Tuning a minibinder against a PilZ domain protein

The starting design is a helical minibinder of 91 residues. It lays its second, third and fourth helices against the strands and loops of its target, a PilZ domain-containing protein from Nitrospira.

Target sequence, possibly one domain of the full protein: MNRYPVEDHTGYHMIHALQARSTDRFPVTYPVVFGGAPFVGEGILTDLSASGCAIACDRTVLSGSYVRLHVLMPDQAPSLAIELGKIRWVKGCMFGVEFIRLPIRAHQQLDQVIWTRFLRSLDRPAFT

Starting binder: MTPEEALRRMKEDPNDAEKVRAAFRAVKASGSPEDLAAFAKVFFAFDEEPEPDDDDEALDALVAQMSAEFVINYLKENGYSYDEVRAVLQQ

Predicted complex (target, then binder):
Amino acid sequence: MNRYPVEDHTGYHMIHALQARSTDRFPVTYPVVFGGAPFVGEGILTDLSASGCAIACDRTVLSGSYVRLHVLMPDQAPSLAIELGKIRWVKGCMFGVEFIRLPIRAHQQLDQVIWTRFLRSLDRPAFT
Amino acid sequence: MTPEEALRRMKEDPNDAEKVRAAFRAVKASGSPEDLAAFAKVFFAFDEEPEPDDDDEALDALVAQMSAEFVINYLKENGYSYDEVRAVLQQ
């Protein structure tokens, strides 16, 4: 039984990082247009993860409602489109969305954004 | 930018959030019922183009219901009558 992995640890580390990153949230400031019952509006994503985001906006929203999102990412074209999300919590003027369905292209874009943010965290050590 | 131009750009690239945002703002400022209805249709457009397979009928039905609720609420907030809302939903 081989307990010592080969020197190529990069693949293993990336798999663990990706799995761990499914719950990590990175601060962002991305405009978003969101719509669903019973509301429509604009907001700002304040954080983003592989599985969800938080949105700040002026509108009252309803926990448990479904939404569609179009997120403006300044460095990306096309923008990130979330075909279906679910509002999981509402707190003041903020709400949290779990992504339920993304087109394959949007999933790839999201993965790239999360990976880029992870790499940036390695270049600039986390809070000391 | 005029609502007509903004909607045309959005329709050509419905997943471009800058165009979606520009269209939303232009249509909101104009207050035109027709422009609002056109925006809602594009925002919640199902892919009407032929697709090779369609395994997500239940999800597509949920998105359609969500789209209808969005149109209903948005138009009511903007002063549309019940009959006008129904007319938009019958498209």

Helix 2 lies across target V33, E42, H70 and L72. Helix 3 sets F43 and F44 near target G35 and R68, while helix 4 reaches target Y66, L84 and R101. All structures and changes in binding here are computer predictions, not lab measurements. A script picks the mutations, always in the binder, and each variant is built on and compared with the best design so far.

What does F24Y do? F24, in helix 2, rests on the target strand that carries V40, G41 and E42.

Result: The mutation is expected to help, and it is carried forward. Y24 stays against target V40 and E42 and adds a hydrogen bond to the backbone of V40. Tyrosine probably suits this spot because it keeps the flat ring while offering the strand a hydroxyl group.

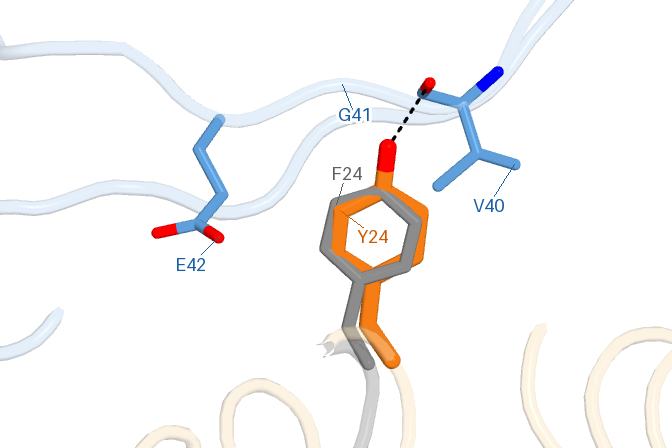
F24Y beside target V40, G41 and E42, with the old side chain in gray, the new one in orange and target residues in blue. Only one of the repeated predictions is pictured each time, with dashes for its possible hydrogen bonds; the text counts only contacts that most of the models share.

How does K28R fare? K28 lies farther along helix 2 and has no consistent contact with the target.

Result: Predicted binding is essentially unchanged, so K28 stays. The arginine finds no lasting partner either, which may be why trading one positive side chain for another matters so little.

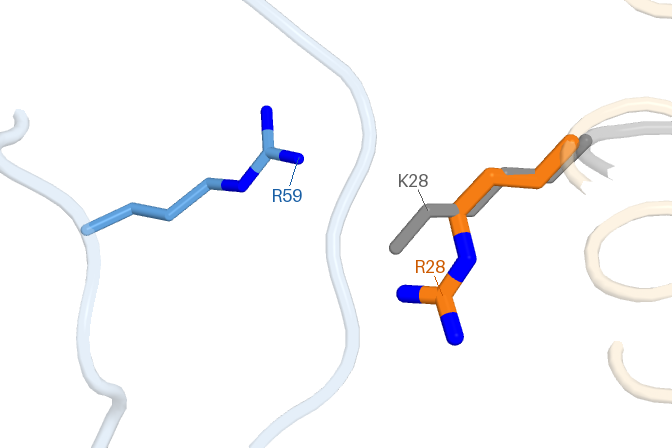
K28R, with target R59.

What happens with R21G and E49K together? R21, in helix 2, leans on target V33 and E42. E49 sits in the loop between helices 3 and 4, without a regular partner.

Result: This pair is expected to hurt badly and is dropped. The binder can no longer be placed reliably on the target. Glycine removes the side chain and tends to destabilize helices, which makes R21G a plausible cause, but the charge reversal at 49 could also contribute.

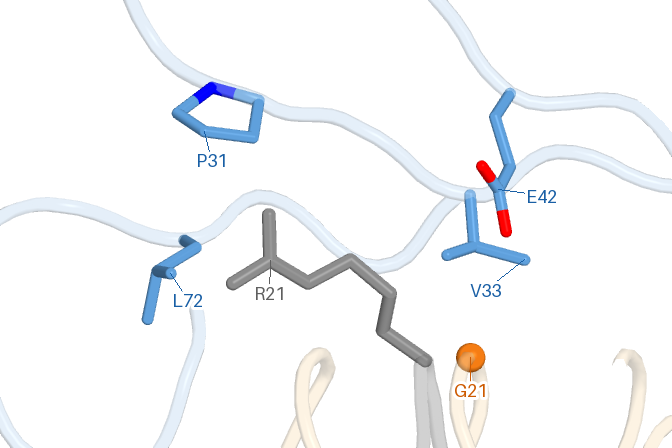
R21G, with target P31, V33, E42 and L72.

What about F44S with D56E? F44, in helix 3, covers target G35, G36 and V40, and its backbone hydrogen bonds to target R68. The loop residue D56 forms a salt bridge with target R101.

Result: The variant is expected to hurt a great deal, and neither mutation is kept. No dependable bound arrangement emerges. Losing a large ring over the target's glycines seems more disruptive than lengthening an acidic side chain, although the two effects cannot be separated here.

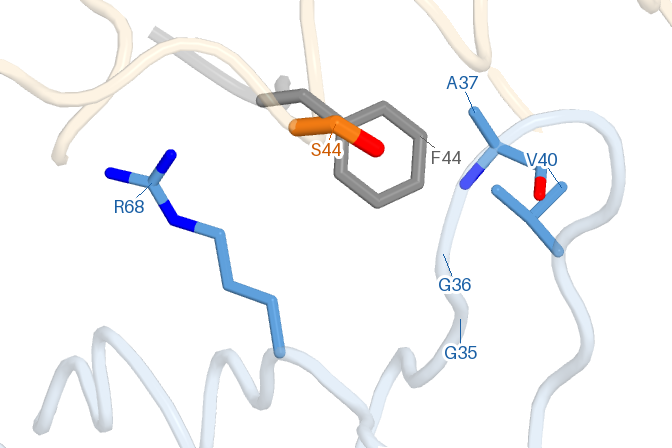
F44S, with target G35, G36, A37, V40 and R68.

How does the loop respond to F46R and E51Y? F46 lies against target E83, while E51 only grazes target R101.

Result: Together they are expected to help greatly, and both join the best design so far. Y51 hydrogen bonds to target E83 and lies across target R101, L102 and P103, and binder D47 now meets E83 too. R46 ends up near target R101, a normally unfavorable pairing of positive charges. The tyrosine's mix of packing and hydrogen bonding looks like the better explanation, but the gain belongs to the pair.

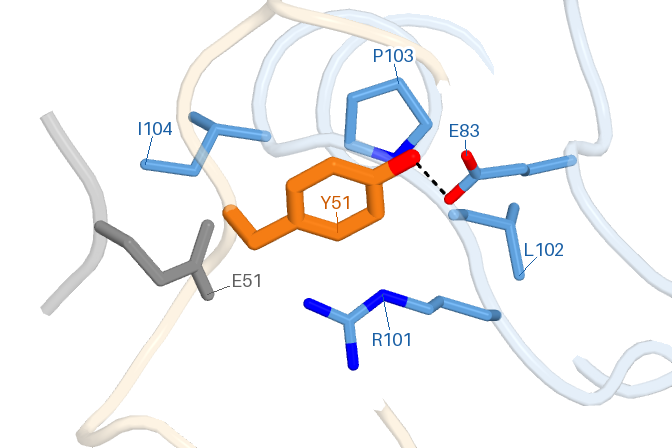
E51Y, with target E83, R101, L102, P103 and I104, and the old binder overlaid on the new pose.

What do D60N, S67A and F70K do to helix 4? D60 forms a salt bridge with target R101, S67 hydrogen bonds to target R68, and F70 nestles among target G36, Y66, V67 and L84.

Result: They are expected to hurt severely and are discarded. The binder shifts, N60 hardly reaches target R101, and neither A67 nor K70 holds a contact. The loop also lets go of target I104 and R105. Removing a negative charge, a hydroxyl and a nonpolar ring at once probably leaves the helix poorly anchored.

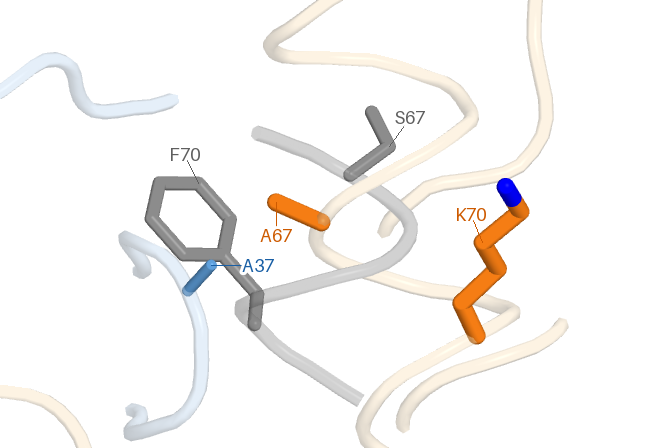
F70K and S67A, with target A37, and the old binder overlaid on the new pose.

What comes of P14S, P50R and L62F? P14, in the loop before helix 2, brushes target H70. P50 shares a backbone-to-backbone hydrogen bond with target I104, and L62, in helix 4, touches target Y66 and L84.

Result: The combination is expected to hurt, so it is set aside. S14 remains marginal, R50 loses the backbone bond, and F62 keeps target Y66 but not L84. Proline's rigidity may hold the loop in shape, and leucine may fit its site better than a ring does. Either loss could explain the decline.

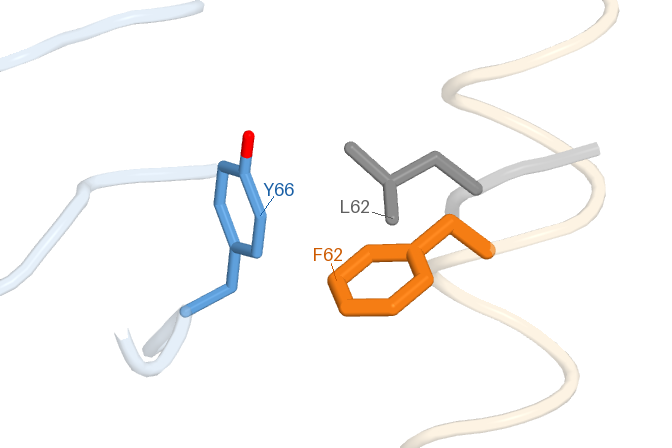
L62F, with target Y66, and the old binder overlaid on the new pose.

What does E49K do alone? In the best design so far, E49 rests on target P103 and forms a salt bridge with target R105.

Result: Reversing the charge is expected to hurt, and E49 stays. K49 has no stable contact, and nearby binder D47 loses its hold on target E83. A likely reason is that lysine is unwelcome beside the target's positive R105, which unsettles this stretch of loop.

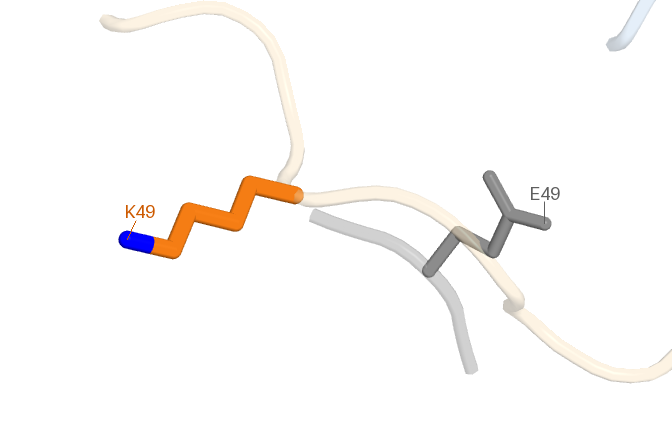
E49K, with the old binder overlaid on the new pose and no target residue near enough to draw.

How about V20L? V20, in helix 2, sits against target V33 and H70.

Result: This small change is expected to hurt a lot and is rejected. L20 keeps target H70 but loses V33. Its neighbors rearrange too: binder A17 gives up its backbone hydrogen bond to target S79 as N15 gains one, and R21 leaves target L72. The longer leucine probably does not fit the space that valine fills.

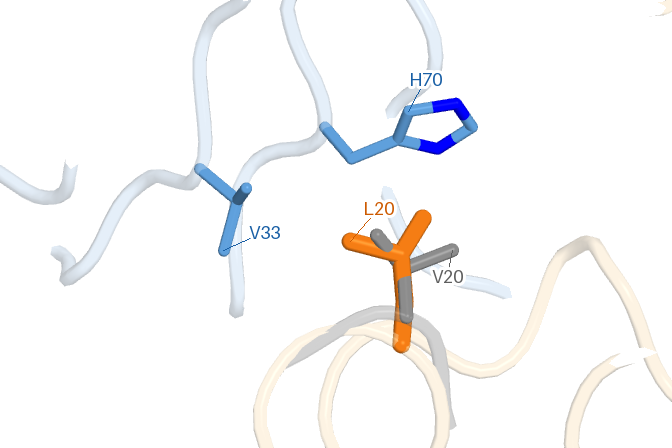
V20L, with target V33 and H70.

What is the effect of L62M? L62 reaches from helix 4 to both Y66 and L84 of the target.

Result: Methionine is expected to hurt, so leucine remains. Like F62 before it, M62 touches target Y66 but misses L84. This suggests that shape matters at this position as well as hydrophobicity.

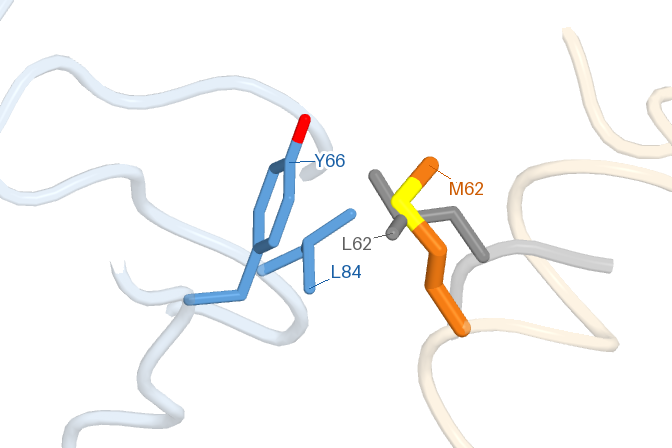
L62M, with target Y66 and L84, and the old binder overlaid on the new pose.

Where do A17S, D47F and M66Q lead? A17, in helix 2, touches target H70, V71 and L72, and its backbone bonds to target S79. In the loop, D47 lies against target E83 and bonds to it through the backbone. M66, in helix 4, meets target Y66 and L84.

Result: The three are expected to help, and all are carried forward. F47 keeps the backbone bond and spreads over target R68, H70, A81, I82, E83 and P103. S17 adds a hydrogen bond to the backbone of target V71, while Q66 keeps methionine's partners. Replacing an acid beside target E83 with a broad ring plausibly contributes, as may the serine's bond, but neither is tested alone.

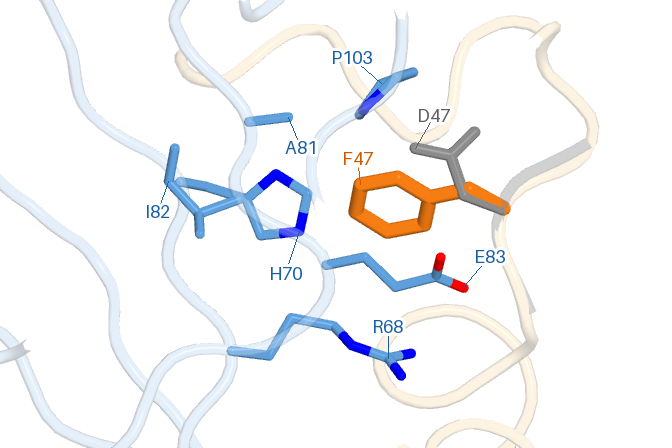
D47F, with target R68, H70, A81, I82, E83 and P103.

What if R25N is paired with E49A? R25, in helix 2, forms a salt bridge with target E42. E49 still rests on target P103, though it no longer pairs with target R105.

Result: The pair is expected to hurt sharply and is not kept. N25 loses contact, A49 only skims target E83, and the binder moves. Binder P50 and Y51 lose their hydrogen bonds to target I104 and E83. New salt bridges, from binder K28 to target E42 and binder D56 to target R101, apparently cannot compensate.

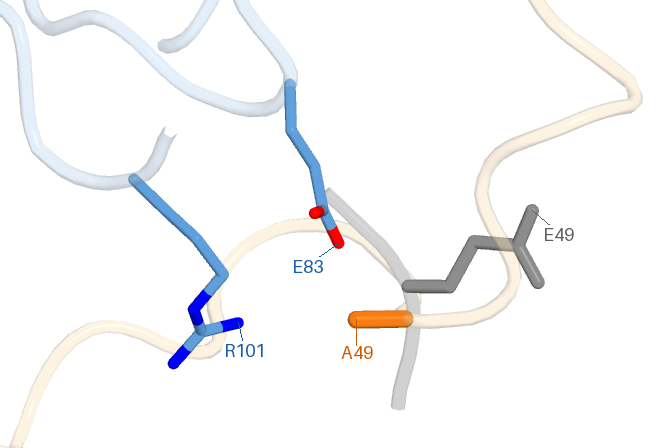
E49A, with target E83 and R101, and the old binder overlaid on the new pose.

How do P14E and F43H play out? P14 sits at the fringe, by target H70. F43, in helix 3, covers target V33, F34, G35, V40 and H70, and its backbone bonds to target R68.

Result: They are expected to hurt heavily, and both are dropped. The prediction gives no trustworthy placement for the binder. Histidine is smaller and more polar than phenylalanine and probably suits this largely nonpolar patch poorly, though losing the proline may matter too.

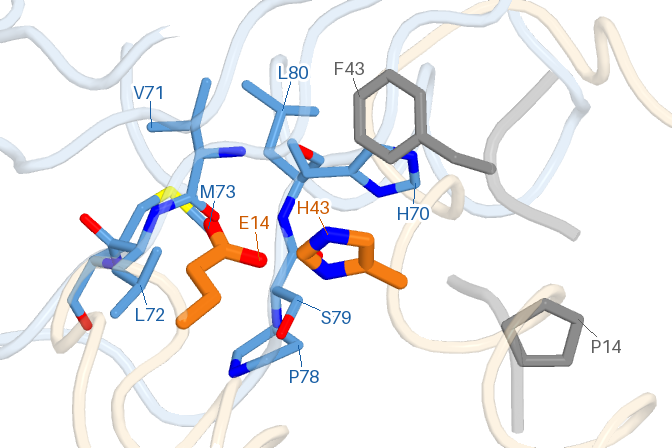
F43H and P14E overlaid on the earlier design's pose, with target H70, V71, L72, M73, P78, S79 and L80.

What does Y51L do? Y51 hydrogen bonds to target E83 and lies along target R101, L102 and P103.

Result: Leucine is expected to hurt greatly, so Y51 stays. L51 reaches only target R101, and binder P50 and P52 both lose their contacts with target I104. Because this is a lone mutation, it is good evidence that tyrosine anchors the surrounding loop, although it does not separate the ring's role from the hydroxyl's.

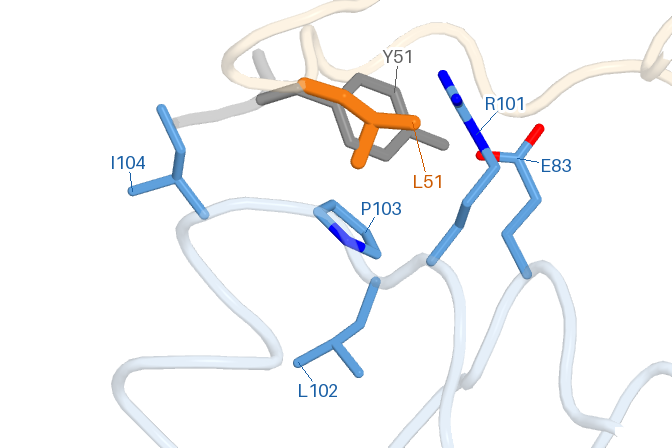
Y51L, with target E83, R101, L102, P103 and I104.

And if Y51L comes with N15Q and Y24R? Y51 has the contacts just described. N15, in the loop before helix 2, touches target A81, and Y24 rests on target V40 and E42 while bonding to the V40 backbone.

Result: This variant is also expected to hurt badly and is discarded. None of the new side chains holds on to the target. Losing both tyrosines probably loosens separate parts of the interface, but Y51L is so damaging alone that the cost of the other mutations is unclear.

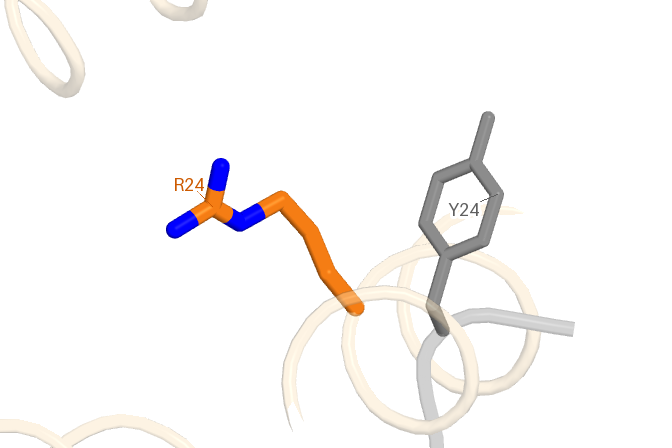
Y24R, with the old binder overlaid on the new pose and no target residue near enough to draw.

How does E18L fare? E18, early in helix 2, lies against target L72.

Result: The swap is expected to hurt, and E18 is retained. L18 touches the same target leucine. Farther away, binder Q66 gains a hydrogen bond to the backbone of target Y66, while D60 loses its salt bridge to target R101. The local contacts do not explain the outcome.

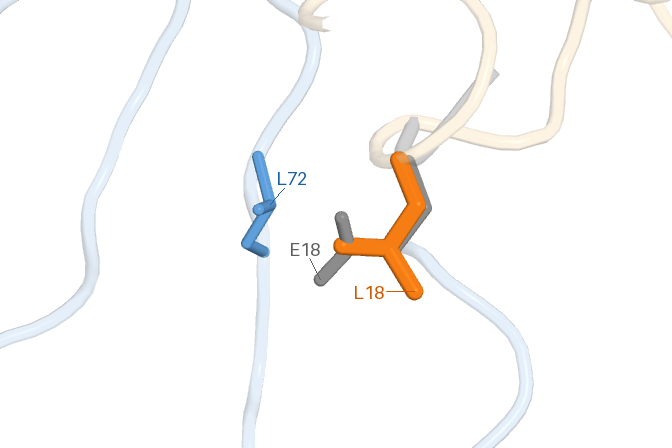
E18L, with target L72.

What happens with N15L, R46Y and L62I? N15 touches target A81, the loop residue R46 lightly brushes target R68 and E83, and L62 sits on target Y66 and L84.

Result: The set is expected to hurt and is left behind. L15 keeps its partner and Y46 stays peripheral, but I62 loses target Y66 and scarcely reaches L84. A poorer fit at 62 would agree with the other variants there, though it is not isolated here.

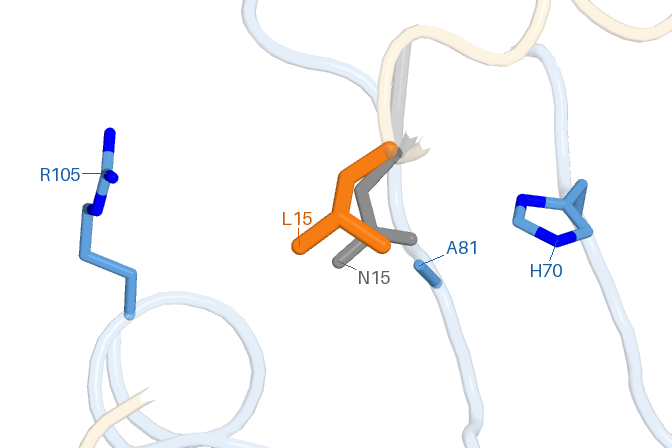
N15L, with target H70, A81 and R105.

The best design overall carries A17S, F24Y, F46R, D47F, E51Y and M66Q. Together they are expected to help greatly relative to the start, and the interface is predicted with confidence.

Final binder: MTPEEALRRMKEDPNDSEKVRAAYRAVKASGSPEDLAAFAKVFFARFEEPYPDDDDEALDALVAQQSAEFVINYLKENGYSYDEVRAVLQQ

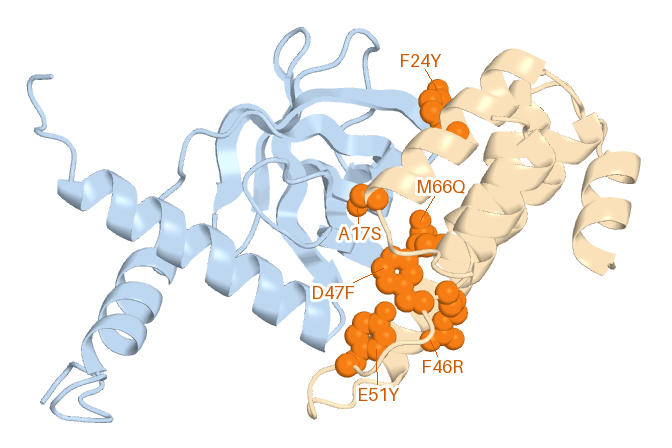
The final complex, with the target in pale blue, the binder in pale orange and the side chains that differ from the start as orange spheres.

Against this target, the predictions favor aromatic rings spread across the interface. Binder F43 and F44 cover the surface around target G35 and V40, F47 spans the patch from target H70 to P103, and F70 sits by target Y66 and L84. Tyrosine is favored where a ring can also form a hydrogen bond, as Y24 does with the backbone of target V40 and Y51 with target E83. Single mutations support the tyrosines, while the case for the phenylalanines rests on combined changes.

Between the rings, the predictions favor closely fitting aliphatic side chains, valine at binder position 20 and leucine at 62. They also favor complementary charges, with binder R25 by target E42, D60 by target R101 and E49 near target R105, though only E49 is changed alone. The changes to avoid are swapping the interface rings for smaller or charged side chains, lengthening V20, reshaping L62, putting leucine at 18 or lysine at 49, and disturbing the loop that holds binder P50 against the backbone of target I104.